# Reading a Nanobody Interface, One Substitution at a Time

The target is an NTP-binding protein from Sutterellaceae; the sequence shown may be one domain of it.

Target sequence: MKIDQETVTFEDIGHWEELAKRALGQSDAVFDCSGVRNADSALLALILKWLQQAQQQKLQAKIVNLPEGMWSLAKLYGVRELIRPYCEKTSTAQI

The site considered here lies mostly on helices. One stretch supplies I13 and E17, with F10 in the loop just before them. A second runs from S41 to Q56 and presents L44, A45, L48, K49, L51, Q52, Q55 and Q56. A third region contributes K75, L76, Y77, V79, R80, E81 and L82, with G78 in a loop. The surface therefore mixes greasy patches with charged residues and a cluster of glutamines.

The binder is a nanobody, a single antibody domain that usually contacts its target through three variable loops, CDR1, CDR2 and CDR3, carried on a conserved framework. Binder residues are numbered straight along the chain.

Starting binder: QVQLQESGGGLVQAGGSLRLSCAASGNTSSIDVMGWYRQAPGKEREFVAAIFTDGFALYADSVKGRFTISRDNAKNTVYLQMNSLKPEDTAVYYCASNFGEYWGQGTQVTVSS

The predicted pose of the binder on its target:
Amino acid sequence: MKIDQETVTFEDIGHWEELAKRALGQSDAVFDCSGVRNADSALLALILKWLQQAQQQKLQAKIVNLPEGMWSLAKLYGVRELIRPYCEKTSTAQI
Amino acid sequence: QVQLQESGGGLVQAGGSLRLSCAASGNTSSIDVMGWYRQAPGKEREFVAAIFTDGFALYADSVKGRFTISRDNAKNTVYLQMNSLKPEDTAVYYCASNFGEYWGQGTQVTVSS
Repeated sequence: MKIDQETVTFEDIGHWEELAKRALGQSDAVFDCSGVRNADSALLALILKWLQQAQQQKLQAKIVNLPEGMWSLAKLYGVRELIRPYCEKTSTAQI
Repeated sequence: QVQLQESGGGLVQAGGSLRLSCAASGNTSSIDVMGWYRQAPGKEREFVAAIFTDGFALYADSVKGRFTISRDNAKNTVYLQMNSLKPEDTAVYYCASNFGEYWGQGTQVTVSS
């Protein structure tokens, strides 16, 4: 599943949840953030909900192209370790 | 503007249980996730649990199987049922909306051995 919108909002989150459900139903367990420019709590919420669904279907979840600010935001909110195992190997953990 | 009020903290012996409540008021339609954080003396605040409006819940590894978060959407209230408490669970517990957009004032939980 690929996010092609610069900002995810809580008003949009239901749309992206439906797209995520369809992609996982086709065994696509890659969350691609390449279109996102603004990291926020709505994107973080979407990622966390997507991860749970992928795990329930026993798929190998992978997150790619995480926005620059998301590591700092996830650390601030105390949930970075919940997503780190699923992120593409990157140097963002050193920030 | 959102206000969060915690209650239910206290002193309990190890192995015991407590139930925390957090009531939200104000612009509650903007809340998509509510949760709990805790801070022990001399330590950083850490994530405990969160629950989304649709009932999806997630937990820190240290509390899985012992703590249960639940939500009453009609009352804009979340609950943290804490079972099998350990001295390591001693902390001030804070309610948070949307991963920390708003914070409560905290409620003390003390687990004695």

The structures and the binding outcomes below are all computed: they are predictions from a model, reasonable guesses rather than measured results. Each candidate is compared with the template, meaning the best design so far. The starting binder is the first template, and the model does not settle on a reliable placement for it on the target.

## 1. F52H + Y59W

Both substitutions fall in CDR2 of the binder. After F52H + Y59W, the binder likely binds more loosely, and the template stays as it was. F52 gives up a greasy aromatic ring for the smaller, more polar histidine, while Y59 exchanges one aromatic side chain for a larger one. Neither the old nor the new version has a dependable placement, so there are no contacts from which to explain the decline, and the two effects cannot be separated.

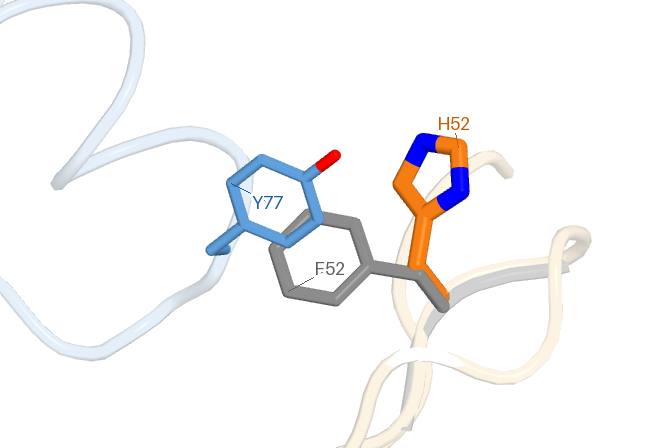
Close-up of F52H near target residue Y77, with the old side chain gray, the new one orange and the target blue; the old binder is laid onto the new pose. Only one of the repeated predictions is pictured each time, with dashes for its possible hydrogen bonds; a bond that most other predictions lack is treated as absent in the text.

## 2. D32Y

Position 32 is in CDR1. With D32Y, this binder is predicted to grip the target better, a plain gain, and it becomes the new template. There is no trusted contact for D32 to compare with, but Y32 now has a well-defined place: it rests against the target's F10, I13, E17, A45 and K49, and hydrogen-bonds to E17. Tyrosine probably suits this mixed patch because it offers both a broad aromatic face and a polar hydroxyl, whereas aspartate is small and carries the same negative charge as E17.

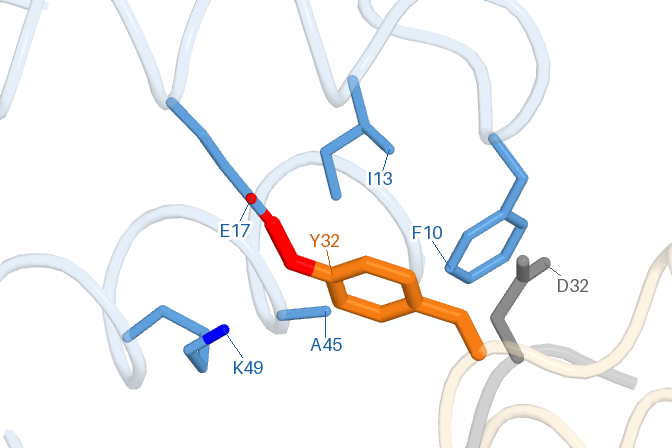
Close-up of D32Y with target residues F10, I13, E17, A45 and K49.

## 3. F56N

This substitution is in CDR2. In silico, the F56N variant's affinity is on par with the template, which is kept. F56 lies against the target's K49 and Q52; N56 keeps only the Q52 contact. Nearby, the backbone of the binder's A57 gains a hydrogen bond to Q52, while F99 in CDR3 loses its contact with S41. A plausible reading is that a smaller, polar side chain is tolerated beside a polar glutamine, with the lost ring contact offset elsewhere.

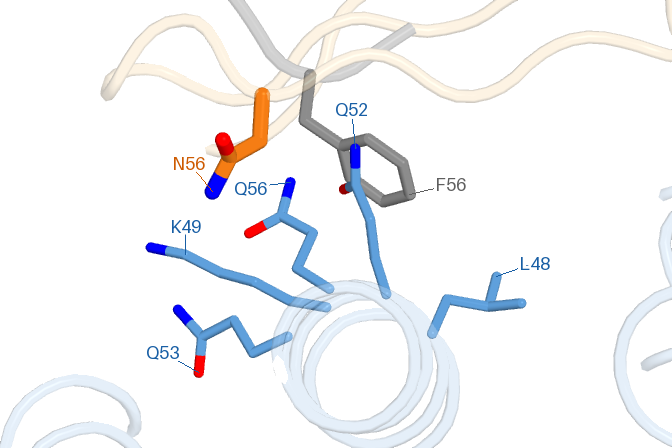
Close-up of F56N with target residues L48, K49, Q52, Q53 and Q56.

## 4. F56N + E101D

Here the same CDR2 substitution is joined by one in CDR3. Relative to the template, F56N + E101D is predicted to make the binder an equivalent binder of the target, and the template is unchanged. N56 now makes only slight contact with Q52 and Q56. E101 has no steady partner on the target beforehand, whereas D101 hydrogen-bonds to S41. A57 again gains its backbone hydrogen bond to Q52, L58 comes to rest on Q52, and F99 leaves S41. Aspartate keeps the negative charge of glutamate on a shorter side chain, so E101D is a mild change, and its new hydrogen bond brings no visible net gain.

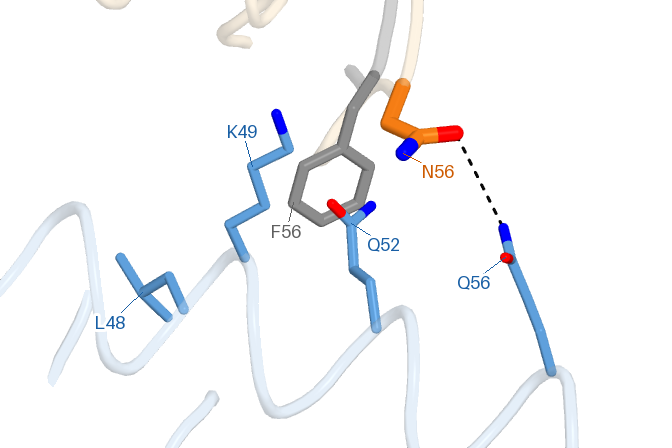
Close-up of F56N, in the candidate that also carries E101D, with target residues L48, K49, Q52 and Q56.

## 5. F56Q + L58D

Both positions are in CDR2. It is F56Q + L58D whose consequences for binding are reported here: predicted binding worsens greatly, and the template is retained. In the template, F56 leans on the target's K49 and Q52, while L58 sits lightly against L48 and L82. With both residues replaced, the reliable placement disappears altogether. The likelier problem is L58D, since it puts a negative charge where leucine faces two greasy leucines, but F56Q was not tried alone and may share the blame.

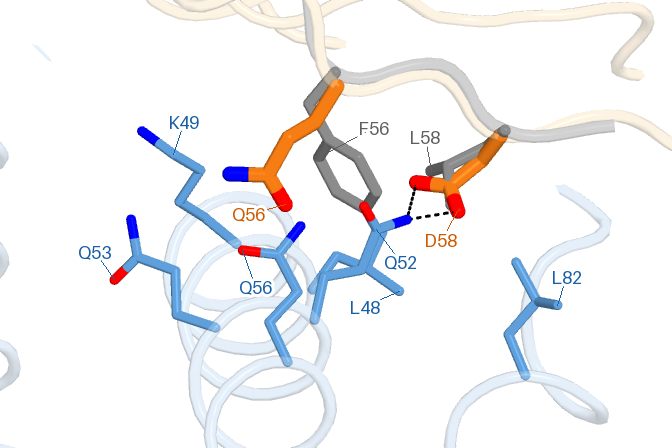
Close-up of F56Q and L58D with target residues L48, K49, Q52, Q53, Q56 and L82.

## 6. F99V

Position 99 is in CDR3. Binding to the target under F99V is predicted to be preserved, neither gaining nor losing noticeably, so the template stays. F99 touches the target's S41, A45, L48 and Y77. V99 is smaller but still greasy, and it meets L44, A45 and Y77 after the whole binder shifts a little. Framework residue F47 now reaches L82 and L58 reaches Q52, while F52 lets go of A45. Valine presumably remains acceptable because this pocket is largely hydrophobic.

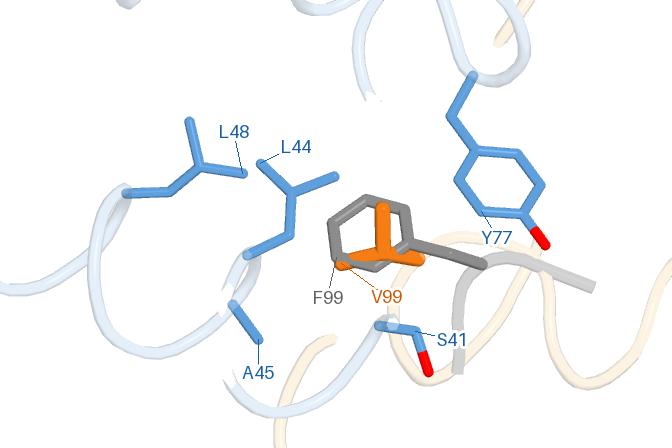
Close-up of F99V with target residues S41, L44, A45, L48 and Y77.

## 7. Y32I + F52L

One substitution is in CDR1, the other in CDR2, and each replaces an aromatic ring with a branched aliphatic chain. After Y32I + F52L, the binder likely binds far more loosely, and the template is not replaced. Y32 had covered F10, I13, E17, A45 and K49 and hydrogen-bonded to E17; F52 had rested on A45 and K49. Neither replacement has a trustworthy position. Isoleucine cannot make tyrosine's hydrogen bond, and both rings are gone, which may explain the collapse, though the pair does not show which loss matters more.

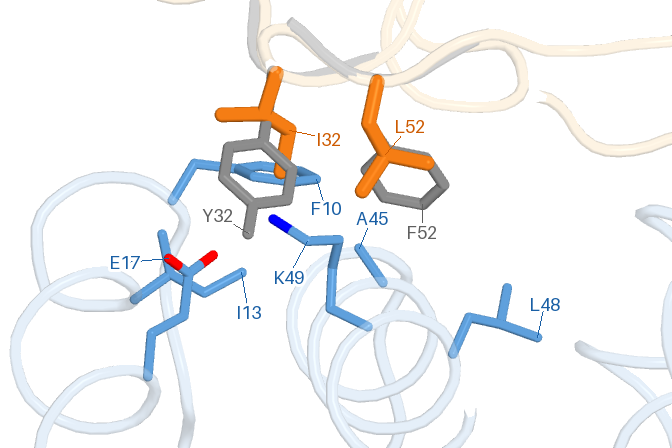
Close-up of Y32I and F52L, the variant laid onto the earlier design's pose, with target residues F10, I13, E17, A45, L48 and K49.

## 8. Y32F + F56M

These substitutions again pair CDR1 with CDR2. With Y32F + F56M, this binder is predicted to grip the target about the same, and the template stands. F32 retains the contacts with F10, I13, E17, A45 and K49 but loses the hydrogen bond to E17, because phenylalanine lacks tyrosine's hydroxyl. M56 keeps Q52, trades K49 for Q53, and remains greasy. The retained aromatic contact may be enough to hold binding here, although an effect of one substitution could be masking the other.

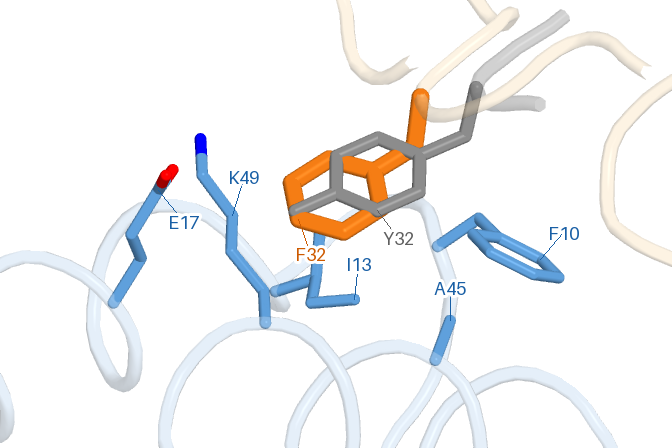
Close-up of Y32F with target residues F10, I13, E17, A45 and K49.

## 9. D54Y + F99M

D54 is in CDR2 and F99 in CDR3. In silico, the D54Y + F99M variant's affinity declines sharply relative to the template, which is kept. D54 forms a salt bridge with the target's K49, and F99 touches S41, A45, L48 and Y77; in the candidate, no reliable placement remains for either position. Tyrosine has no negative charge with which to pair with K49, a likely part of the damage. How much F99M adds is unresolved.

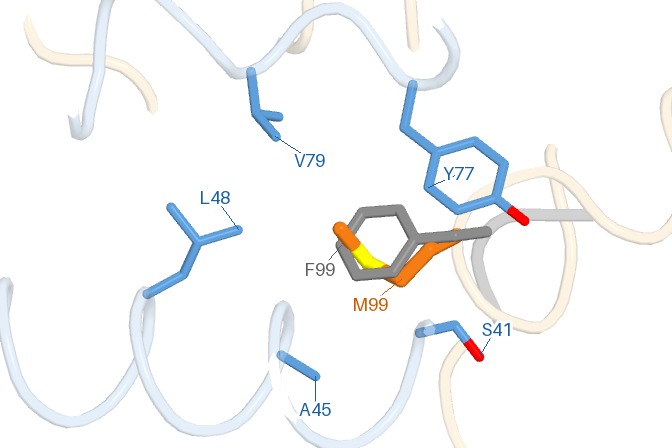
Close-up of F99M with target residues S41, A45, L48, Y77 and V79.

## 10. L58I + F99V

F99V returns, now accompanied by a substitution in CDR2. Relative to the template, L58I + F99V makes the binder a better binder of the target by prediction, a plain improvement, and both changes are carried forward. L58 had only glancing contact with L48 and L82; I58 rests properly on L48 and Q52. V99 meets L44, A45 and Y77, as it did alone. The binder shifts, F47 gains a backbone-to-backbone hydrogen bond with G78 and a contact with L82, F56 reaches Q53, and F52 leaves A45. Since F99V alone changed little on this same template, the gain appears to depend on adding L58I, whose branched greasy chain suits L48; L58I has not been tried without F99V.

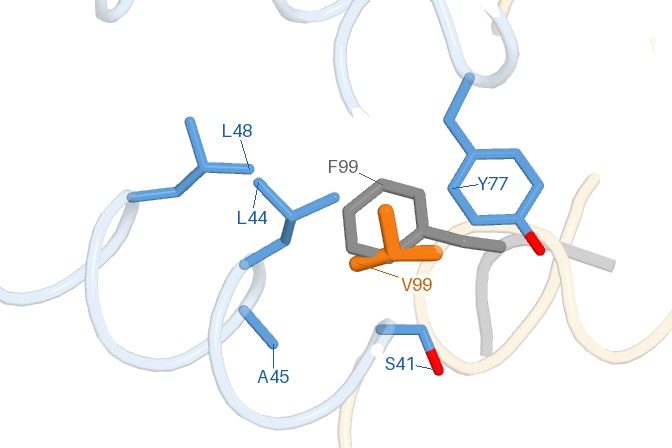
Close-up of F99V, in the candidate that also carries L58I, with target residues S41, L44, A45, L48 and Y77.

## 11. Y32F

This is the CDR1 substitution seen earlier, now alone and on the new template. It is Y32F whose consequences for binding are reported here: predicted binding worsens greatly, and the template remains. F32 keeps tyrosine's contacts with F10, I13, E17 and A45, but the hydrogen bond to E17 is gone. That missing polar contact is the visible candidate for the cause. Y32F was harmless alongside F56M on the earlier template, so the cost of losing the hydroxyl seems to depend on the surrounding interface.

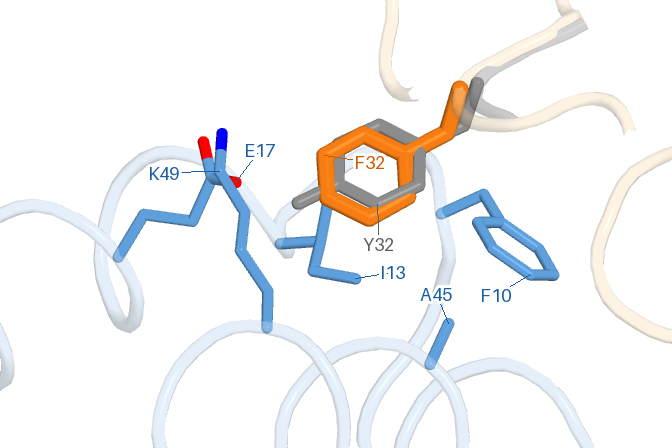
Close-up of Y32F with target residues F10, I13, E17, A45 and K49.

## 12. G100R

Position 100 is in CDR3, where glycine has no side chain beyond a hydrogen. Binding to the target under G100R is predicted to be badly impaired, so the template is kept. G100 only brushes Y77, while R100 lies against L73, L76 and Y77 and adds a hydrogen bond from its backbone to Y77. On contacts alone this looks like a gain, so the contacts do not explain the loss. A long, charged side chain among greasy residues may carry a cost that the contacts do not show.

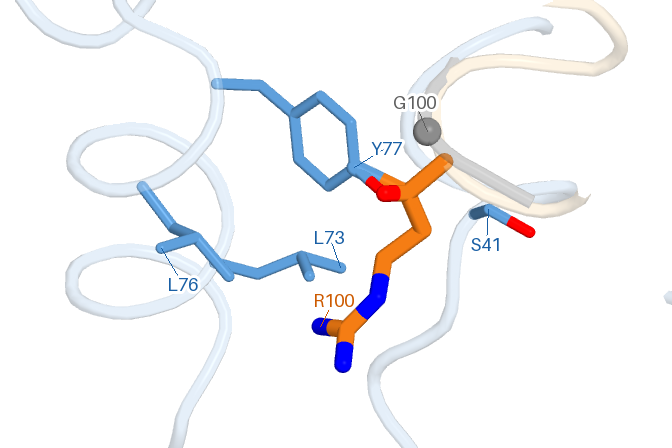
Close-up of G100R with target residues S41, L73, L76 and Y77.

## 13. V99A

This substitution trims the CDR3 valine to alanine. After V99A, the binder likely binds much more loosely, and the template is retained. V99 touches L44, A45 and Y77; A99 reaches only Y77. The binder also shifts: F47 loses its backbone hydrogen bond with G78 and its contact with L82, and F56 loses Q53, while F47 gains Y77 and F52 regains A45. Alanine is probably too small to fill this greasy pocket.

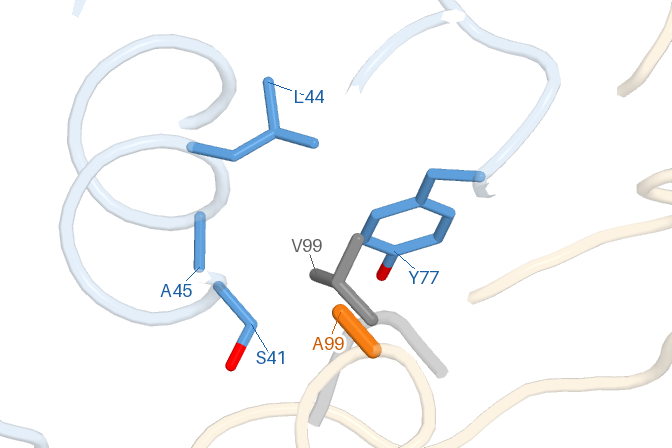
Close-up of V99A with target residues S41, L44, A45 and Y77.

## 14. V33N

V33 is in CDR1 and has light contact with the target's A45. With V33N, this binder is predicted to grip the target worse, a plain loss, and the template is unchanged. N33 still grazes A45, and V99 gains L48, but the backbone of the binder's N98 loses its hydrogen bond to S41. Replacing a greasy side chain with a polar amide beside alanine is a plausible reason for the decline.

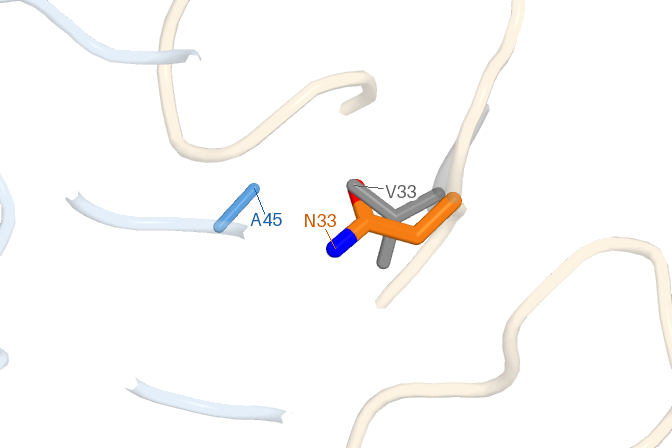
Close-up of V33N with target residue A45.

## 15. V33T

Threonine is close to valine in size but carries a hydroxyl. In silico, the V33T variant's affinity declines plainly relative to the template, which is kept. T33 has no lasting contact with A45, and N98 again loses its backbone hydrogen bond to S41. Added polarity at position 33 is the likely common thread with asparagine.

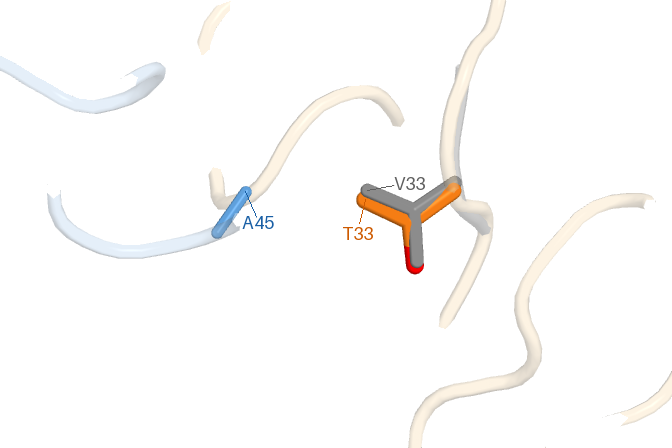
Close-up of V33T with target residue A45.

## 16. F56N

The CDR2 substitution F56N is now tested on the template carrying Y32, I58 and V99. Relative to the template, F56N makes the binder a far better binder of the target by prediction, and it becomes the new template. F56 spreads over K49, Q52, Q53 and Q56; N56 touches only Q52. Elsewhere, Y32 gains K49, R45 gains G78 and F52 gains L48. A small polar amide probably suits the glutamine-rich surface better than a greasy ring, yet the same substitution was neutral earlier, so its benefit seems to depend on the surrounding changes.

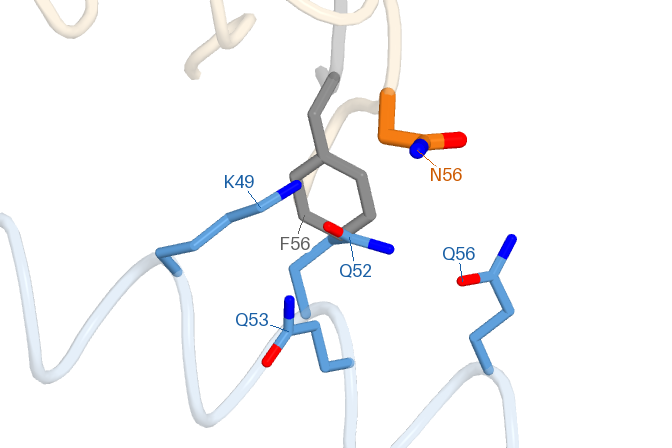
Close-up of F56N with target residues K49, Q52, Q53 and Q56.

## 17. F52P

This CDR2 substitution replaces an aromatic ring with proline. It is F52P whose consequences for binding are reported here: predicted binding worsens greatly, and the template stands. F52 rests on L48, K49 and Q52; P52 holds no steady contact. The binder shifts, Y32 loses its hydrogen bond to E17, and framework residue E44 loses K75 and its salt bridge with R80, while F47 gains G78. Proline is smaller, not aromatic and conformationally rigid, which plausibly accounts for the lost contacts.

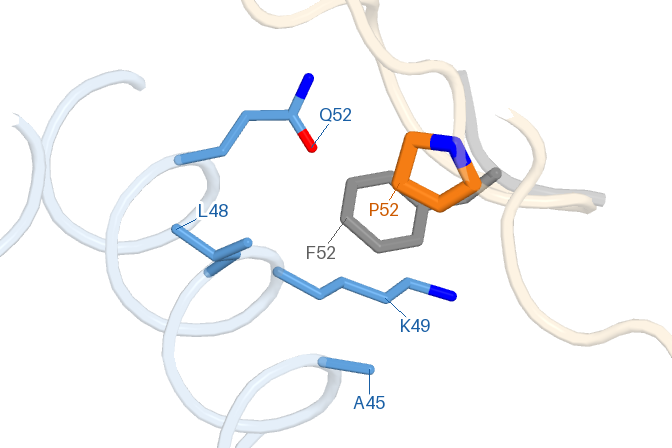
Close-up of F52P with target residues A45, L48, K49 and Q52.

## The final design

The best design is the template from candidate 16, carrying D32Y, F56N, L58I and F99V. It is predicted to bind far better than the starting binder, and its modelled placement is now confident.

Final binder: QVQLQESGGGLVQAGGSLRLSCAASGNTSSIYVMGWYRQAPGKEREFVAAIFTDGNAIYADSVKGRFTISRDNAKNTVYLQMNSLKPEDTAVYYCASNVGEYWGQGTQVTVSS

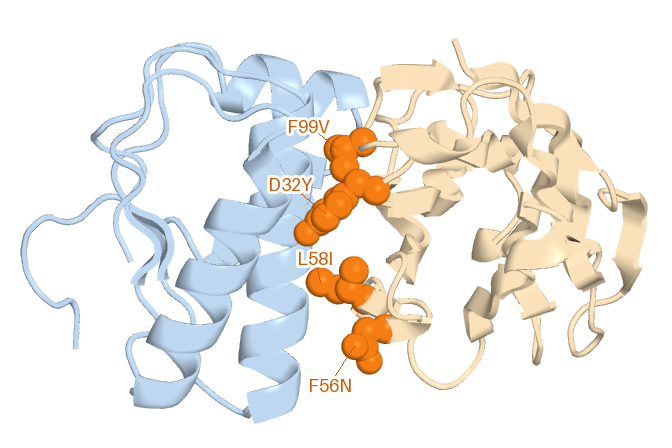
The whole final complex, with the target pale blue, the binder pale orange and the side chains that differ from the start shown as orange spheres.

## What this target wants from a binder

The predictions favor tyrosine at position 32, resting among F10, I13, E17, A45 and K49 while hydrogen-bonding to E17. Phenylalanine keeps most of the contact but is costly in the later template.

In CDR2, position 52 favors phenylalanine against L48, K49 and Q52. Proline alone is strongly disfavored; histidine and leucine also fared badly, though only in pairs. D54 offers a negative charge to K49 and is best kept, with the caution that its loss was tested only alongside F99M. Position 56 favors a small polar asparagine near Q52, at least once the other changes are present. Position 58 appears to want a branched greasy side chain such as isoleucine against L51 and Q52, and aspartate there looks risky.

In CDR3, position 99 favors a mid-sized greasy residue: valine fits near L44, A45 and V79, and alanine is too small. Position 100 is best left as glycine, though only arginine was tried there, and V33 in CDR1 is best left greasy.

The framework helps too. E44 pairs with R80, F47 bonds through its backbone to G78 and covers V79 and L82, and W103 meets Y77. These residues were never varied, so their importance is inferred from contacts alone. Overall, the predictions favor matching each patch in kind, greasy to greasy and charge to opposite charge, and they caution against judging a substitution by the amount of contact it adds.